Mutating a nanobody at its interface with a RidA family protein

The starting design was a nanobody (VHH) that sat across a helix of its target, a RidA family protein, and reached into the neighbouring loops.

Target sequence: MITRYGSGARMSLAVSYRGLFETAGIVAEDLQQDVQGQLRQALSVIDGLMVQANVGKAQLTRVQMWLADYRHFDLVNEVYDAWLQGCAKPVRACVGADLGAGYLVEVQVFAVCTGCPDSL

Starting nanobody, numbered sequentially along the chain: QVKLQQSGGGLVQPGGSLRLSCAASESTFNINSKGWYRQAPGNQRELVATIIGLGYKFYADSVKGRFTISRDNAKNTVYLQMNNLEPGDTAVYYCNLGGFDDGNEPYEYWGQGTQVTVSS

Predicted structure:
Amino acid sequence: MITRYGSGARMSLAVSYRGLFETAGIVAEDLQQDVQGQLRQALSVIDGLMVQANVGKAQLTRVQMWLADYRHFDLVNEVYDAWLQGCAKPVRACVGADLGAGYLVEVQVFAVCTGCPDSL
Amino acid sequence: QVKLQQSGGGLVQPGGSLRLSCAASESTFNINSKGWYRQAPGNQRELVATIIGLGYKFYADSVKGRFTISRDNAKNTVYLQMNNLEPGDTAVYYCNLGGFDDGNEPYEYWGQGTQVTVSS
């Protein structure tokens, strides 16, 4: 059974199945923010999805990040490191990409979810 | 620490409307998920509507087009506007706020519950 979180007309923001949890690529809603502000917003959405799925940050296995401008790498790391402070770190890829107008950062996460709703 | 006070339920005829309110005792800036759940006698608690991040809103299929979730951050309050109510909407409605503490464990706060009864 697949549990869906934040289902819309085109996609879900997250799914869980067979003890696995994953999100869509998540971006900020307020694009007037700088890259760190946009990242905090994207991570706040991811936190909400993880809470709904009962997934702790120590259960993260992979984080994928896309930056519109790779020169922001160190600024992004400041926010990212604080977000995961005190927990075991997932694998990560952080690369440059064309994200479209106004988007500075996009994040996708993956986790093990032993506390997810039972598929039966 | 955070306490949730619900109001706005009651008895209504089919086709009627009710607005539920849920006021938090403190600022909800670190709350990443806001939602409404309901539980009818003999059933499991089910998600009705949720706000994630700054404004992503999601609804159970059974209430789409009839219910609207909203928030007023200045009042630390979450609302559920319920229109065109049906007998199947009869349940105790609970508000739920969730996030992460300074560590990496999810937490949730639940309201006391508000009875909604739609009588034929």

In CDR1, Asn32 and Ser33 hydrogen-bonded to Ser44 and Gln52 of the target helix. In CDR2, Thr50 also bonded to target Gln52, Ile52 covered target Gly48 and Leu49, and Tyr56 and Phe58 met target Leu13. CDR3 lay over the end of the helix and the loop beyond it. All structures and binding changes here were predicted by computation, and none was confirmed by measurement. Every mutation was in the nanobody, and each round was compared with the baseline, the best design up to that point.

1. The mutation p.Phe100Pro replaced a CDR3 ring that rested against target Asp47, Met50, Val51, Gly56 and Lys57. The predicted binding outcome was a large loss. The variant could not be placed reliably on the target. Proline probably could not cover the same broad patch, and its constrained backbone may have distorted the loop.

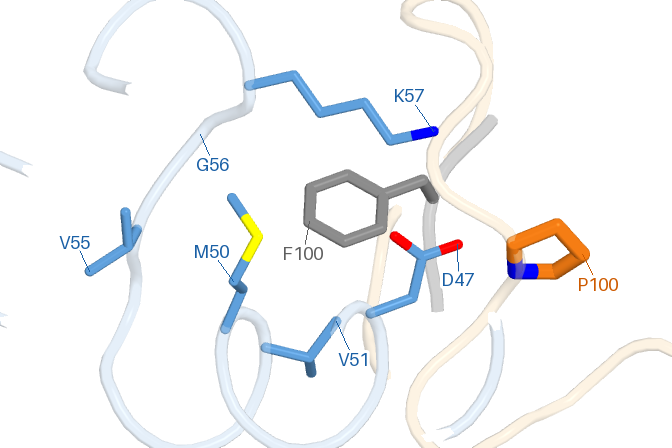
Close-up of p.Phe100Pro laid onto the earlier pose, with the old side chain gray, the new one orange, and target residues including Met50, Val51 and Lys57 blue. Throughout, dashed lines are the polar contacts of just the one model drawn; the text goes by what most predictions agree on, which may be fewer bonds.

2. In CDR2, p.Tyr56Arg replaced a ring touching target Leu13, Glu29 and Val45. In silico, affinity declined sharply relative to the baseline. No dependable pose emerged. Arginine can pair with glutamate, but in this background that possibility apparently did not make up for the ring.

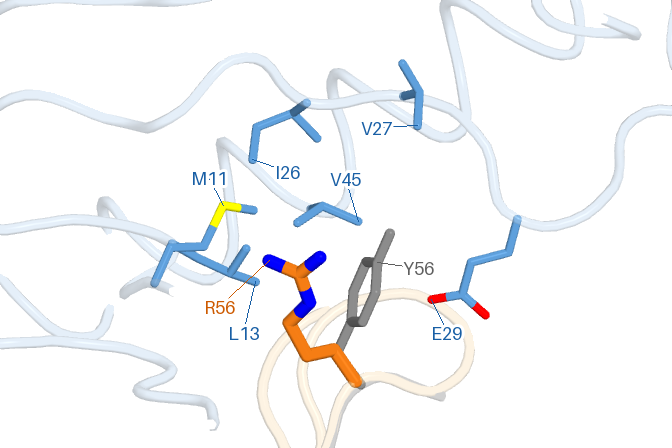
Overlay of p.Tyr56Arg on the earlier pose, near target Leu13, Glu29 and Val45.

3. With p.Tyr56Asn, the same ring against target Leu13, Glu29 and Val45 gave way to a small amide. Modelled affinity appeared far lower than the baseline's. The binding geometry was again uncertain, though asparagine was plausibly too short to span those residues.

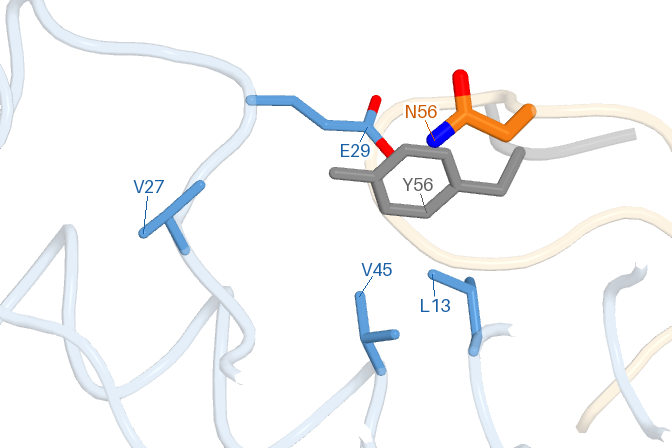
Overlay of p.Tyr56Asn on the earlier pose, near target Leu13, Val27, Glu29 and Val45.

4. In CDR1, p.Ser33Gln lengthened a residue that hydrogen-bonded to target Gln52. It left predicted binding about unchanged, and serine stayed. Glutamine leaned against Gln52 without the hydrogen bond, which suggested an even trade of polar bonding for surface contact.

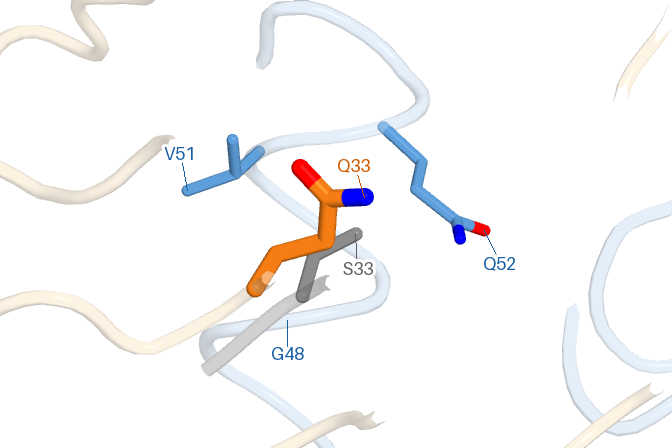
The p.Ser33Gln site with target Gly48, Val51 and Gln52.

5. The mutation p.Gly55Ser added a hydroxyl side chain where CDR2 only grazed target Glu29. The computed outcome was a large gain in binding, and this became the baseline. Ser55 hydrogen-bonded to Glu29 through both backbone and side chain, probably fastening CDR2 to that acidic loop residue. Elsewhere, binder Ser33 met target Val51, and binder Asn104 bonded to the backbone of target Gly86.

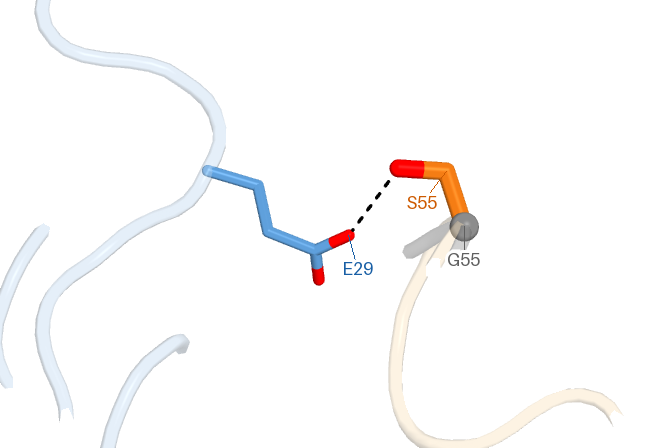
The p.Gly55Ser site with target Glu29.

6. In CDR3, p.Asn104Gly trimmed a residue that touched target Lys57 and Cys87, bonded to the Gly86 backbone, and paired backbone to backbone with Lys57. In silico, affinity was on par with the baseline, which was retained. Glycine kept the Lys57 backbone bond, and binder Pro106 picked up target Gly56, so the side chain looked dispensable in this setting.

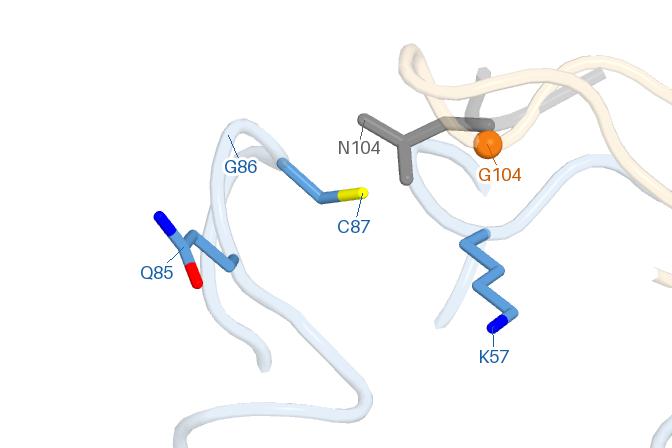
The p.Asn104Gly site with target Lys57, Gln85, Gly86 and Cys87.

7. Now with Ser55 present, p.Tyr56Arg replaced a tyrosine that contacted target Leu13, Glu29 and Val45 and bonded to Glu29 through its own backbone. Predicted affinity came out far lower. There was no trustworthy pose to interpret, but Ser55 alone evidently did not make arginine suitable.

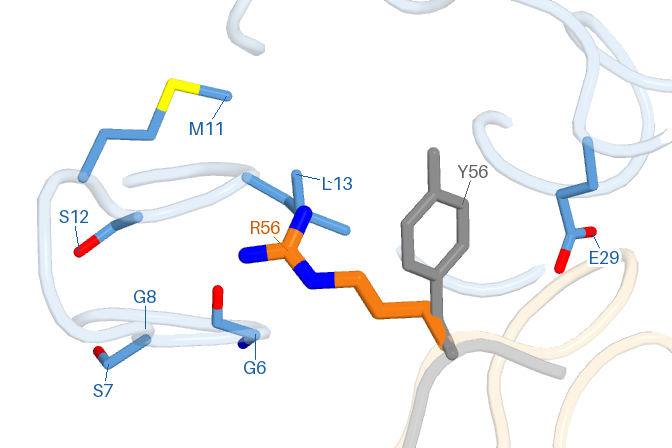
Overlay of p.Tyr56Arg on the earlier pose, near target Met11, Leu13 and Glu29.

8. This round combined p.Asn32Lys + p.Leu54Ile + p.Tyr56Arg. Asn32 had bonded to target Ser44 and touched Asp47. Leu54 and Tyr56 had both contacted target Glu29, including through backbone hydrogen bonds, and the tyrosine also met target Leu13 and Val45. The set greatly weakened predicted binding and gave no reliable placement. Arginine had done likewise alone, so the other mutations could not be judged.

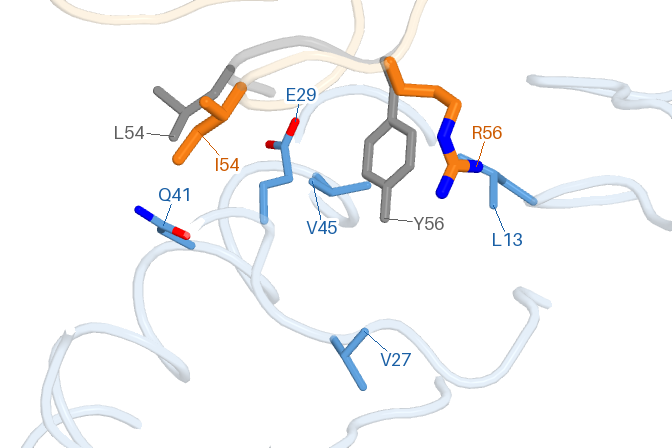
Overlay of p.Leu54Ile + p.Tyr56Arg on the earlier pose, near target Leu13, Glu29, Gln41 and Val45.

9. The mutation p.Tyr56Phe removed the hydroxyl from the ring beside target Leu13, Glu29 and Val45. The predicted outcome was a wash, and tyrosine stayed. Phenylalanine held Leu13 and Val45 but released Glu29, while binder Asn104 lost its bond to target Gly86. The hydroxyl seemingly contributed little.

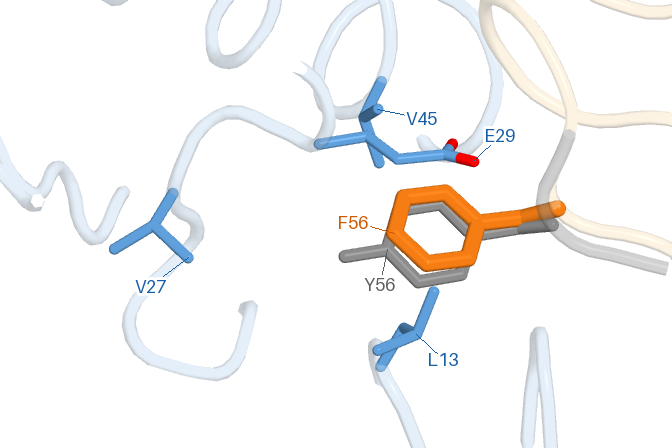
The p.Tyr56Phe site with target Leu13, Val27, Glu29 and Val45.

10. Next came p.Leu54Phe + p.Phe58Asp + p.Asn104Gly. Leu54 had engaged target Glu29, Phe58 had covered target Gly6, Ser7 and Leu13, and Asn104 had met target Lys57, Gly86 and Cys87. Computed affinity declined relative to the baseline. Phe54 lay against target Gln41 and Ser44, Asp58 only brushed target Gly6 and Ser7, and Gly104 kept its backbone bond. The backbones of binder residues 54 to 56 let go of Glu29. Since p.Asn104Gly alone had been neutral on this baseline, the CDR2 mutations were the likelier cause.

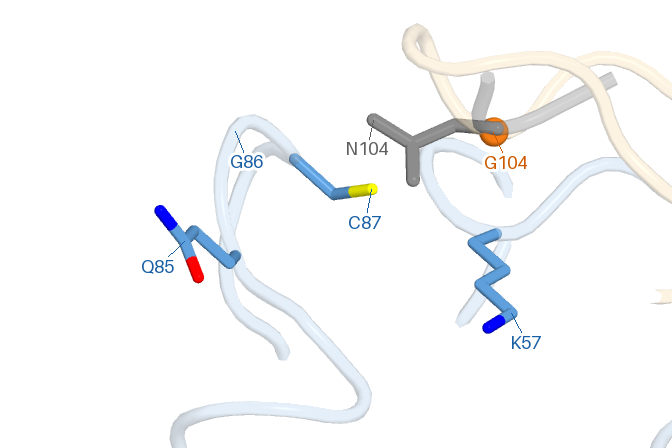
The p.Asn104Gly site in the combined variant, with target Lys57, Gly86 and Cys87.

11. With p.Asn104Ala, a methyl group replaced the side chain beside target Lys57, Gly86 and Cys87. Modelled affinity seemed about the same, so the baseline stood. Alanine retained only the backbone bond to Lys57. As with glycine, that appeared to be enough in this background.

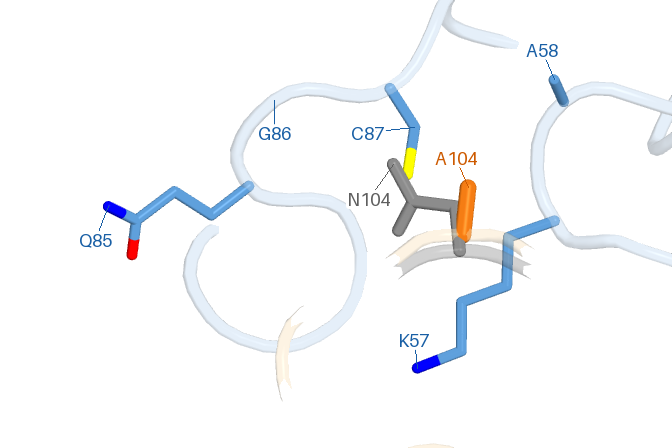
The p.Asn104Ala site with target Lys57, Ala58, Gly86 and Cys87.

12. The set p.Ser33Val + p.Tyr107Val + p.Glu108Gln changed a serine that touched target Val51 and bonded to Gln52, plus two CDR3 residues that just skimmed Val51. It strengthened predicted binding and became the baseline. Val33 nestled against target Gly48, Val51 and Gln52, Gln108 contacted Val51 and bonded to its backbone, and Val107 stayed peripheral. Binder Phe100 gained target Gly56, while binder Asn104 lost target Gly86 and Cys87. A closer fit around Val51 may explain the gain, but no mutation was isolated.

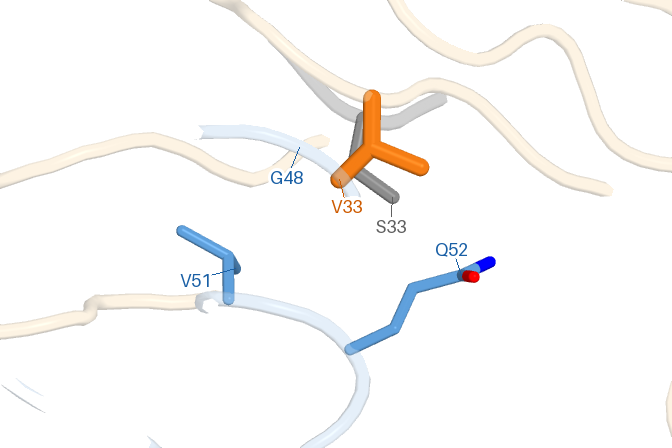
The p.Ser33Val site with target Gly48, Val51 and Gln52.

13. In CDR2, p.Ser55Asp + p.Tyr56Pro + p.Phe58Asn replaced the serine bonded to target Glu29, the tyrosine on target Leu13, Glu29 and Val45, and the phenylalanine on target Gly6, Ser7 and Leu13. The predicted binding outcome was a loss. Asp55 put a negative charge beside Glu29, Pro56 kept only Val45, and Asn58 kept only Gly6. Binder Asn32 and Thr50 also lost their hydrogen bonds to the helix. Charge repulsion and the uncovering of Leu13 could both have contributed.

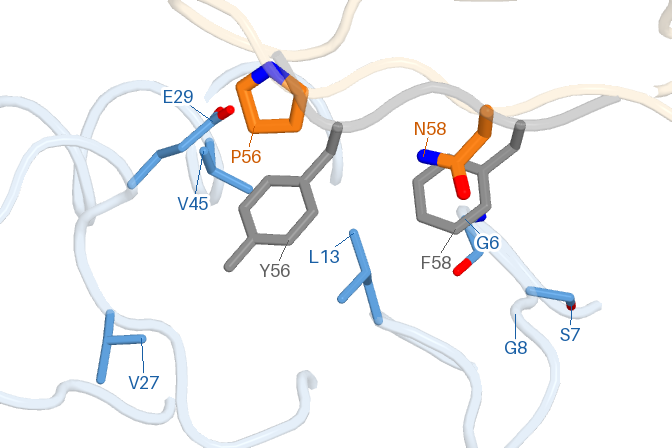
The p.Tyr56Pro + p.Phe58Asn sites with target Gly6, Leu13, Glu29 and Val45.

14. On the baseline from round 12, p.Tyr56Arg replaced the tyrosine that still touched target Leu13, Glu29 and Val45. In silico, affinity improved, and the arginine was carried forward. Arg56 left Leu13 and Val45, kept its contact and backbone bond with Glu29, and hydrogen-bonded to the backbone of target Val27. Binder Leu54 lost target Gln41. The mutations from round 12 were all that differed from round 7, so they may have steadied a pose in which arginine could reach Val27, although the contacts did not show how.

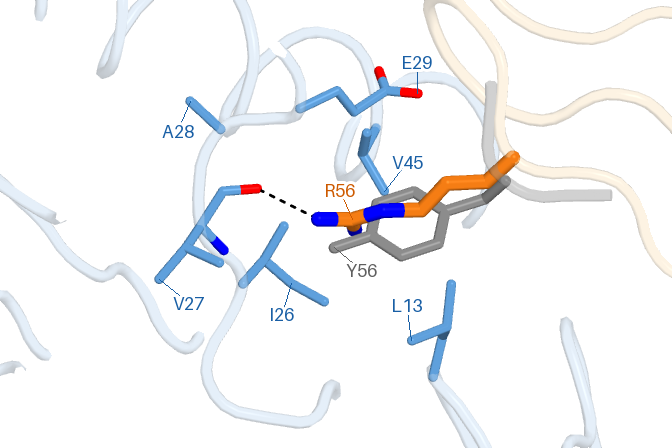
The p.Tyr56Arg site with target Leu13, Val27, Glu29 and Val45.

15. Here p.Asn104Gly removed a side chain that now bonded to the backbone of target Gln85 and rested on Lys57. Predicted affinity was lower than the baseline's. The Lys57 backbone bond survived and binder Pro106 gained target Gly56, but the Gln85 bond disappeared, as did the backbone bond from binder Leu54 to target Glu29. Those losses may explain why a previously neutral mutation now had a cost.

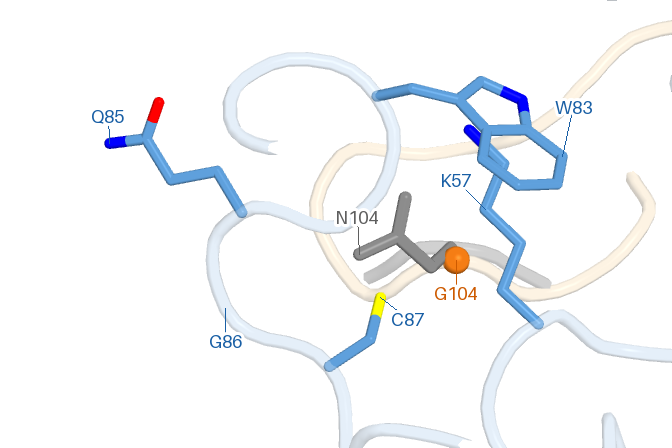
The p.Asn104Gly site with target Lys57, Trp83 and Gln85.

16. The mutation p.Thr50Arg put a long, charged side chain where threonine hydrogen-bonded to target Gln52. It weakened modelled binding severely. Arg50 still bonded to Gln52 and also pressed against it. However, binder Val33 lost target Gly48 and binder Phe58 lost target Ser7, while binder Arg56 gained target Val45. The extra bulk may have disturbed the surrounding fit, though these modest changes hardly explained so large a drop.

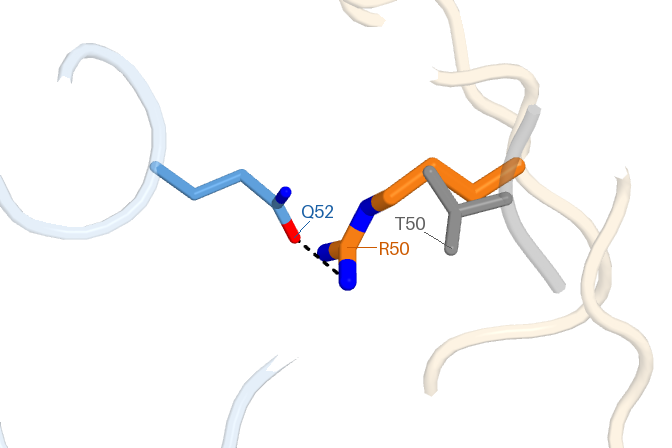
The p.Thr50Arg site with target Gln52.

17. On its own, p.Phe58Asn swapped the ring over target Gly6, Ser7 and Leu13 for an amide. The computed binding outcome was a large loss. Asn58 touched Gly6 and bonded to the Ser7 backbone but no longer reached Leu13, and binder Thr50 lost its bond to target Gln52. A new hydrogen bond apparently could not replace the ring's nonpolar coverage, consistent with rounds 10 and 13.

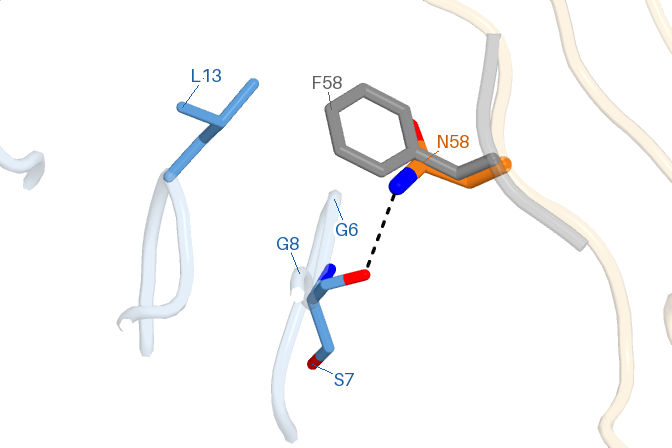
The p.Phe58Asn site with target Gly6, Ser7, Gly8 and Leu13.

18. This round combined p.Asn32Gln + p.Leu54Lys + p.Pro106Thr. Asn32 had engaged target Ser44 and Asp47, the Leu54 backbone had bonded to target Glu29, and Pro106 had sat on target Val51, Asn54 and Val55. In silico, affinity declined steeply. The nanobody shifted: Gln32 touched target Gln41 and Ser44 without a hydrogen bond, Lys54 held Glu29, and Thr106 bonded to target Asp47 and Lys57. Binder Val33 and Ile52 both lost contacts with the helix. The poorer seating probably outweighed the new polar bonds, but no single mutation could be blamed.

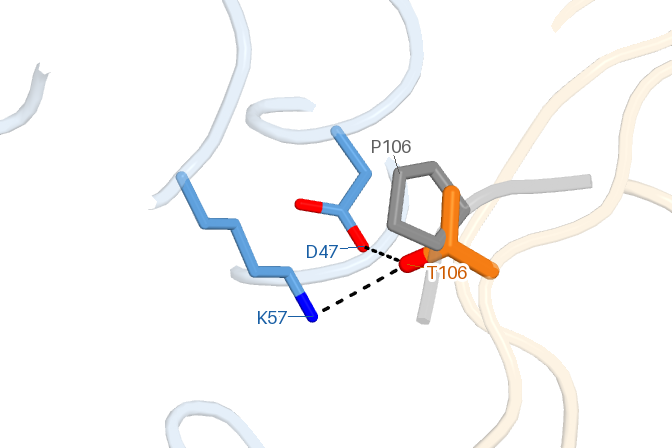
Close-up of p.Pro106Thr with target Asp47 and Lys57, the old binder laid onto the new pose.

The best design overall came from round 14 and carried p.Ser33Val + p.Gly55Ser + p.Tyr56Arg + p.Tyr107Val + p.Glu108Gln. It was predicted to bind far better than the start, with a confidently modelled interface.

Final sequence: QVKLQQSGGGLVQPGGSLRLSCAASESTFNINVKGWYRQAPGNQRELVATIIGLSRKFYADSVKGRFTISRDNAKNTVYLQMNNLEPGDTAVYYCNLGGFDDGNEPVQYWGQGTQVTVSS

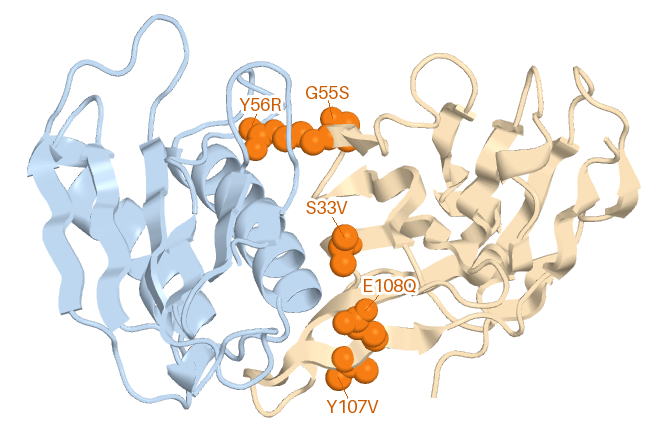
The whole final complex, with the target pale blue, the binder pale orange, and side chains that differ from the start as orange spheres.

Along the target helix, the predictions favored nonpolar cover from binder Val33, Ile52, Phe100 and Pro106, centered on target Gly48 and Val51. Neutral polar side chains at binder Asn32, Thr50 and Gln108 supplied the surrounding hydrogen bonds. At target Glu29, the predictions favored a small hydroxyl at binder position 55, the clearest single gain, along with backbone bonds from positions 54 to 56. They also favored an aromatic ring at binder position 58 over target Leu13, and asparagine at 104 beside target Lys57 and Gln85.

They disfavored proline at binder position 100, arginine at 50, small polar residues at 58 and, less certainly, an acid facing target Glu29. Two preferences depended on the background. Position 56 did best with an aromatic ring until the round 12 mutations were present, after which arginine was preferred, and removing the Asn104 side chain carried a predicted cost on its own only in the final design.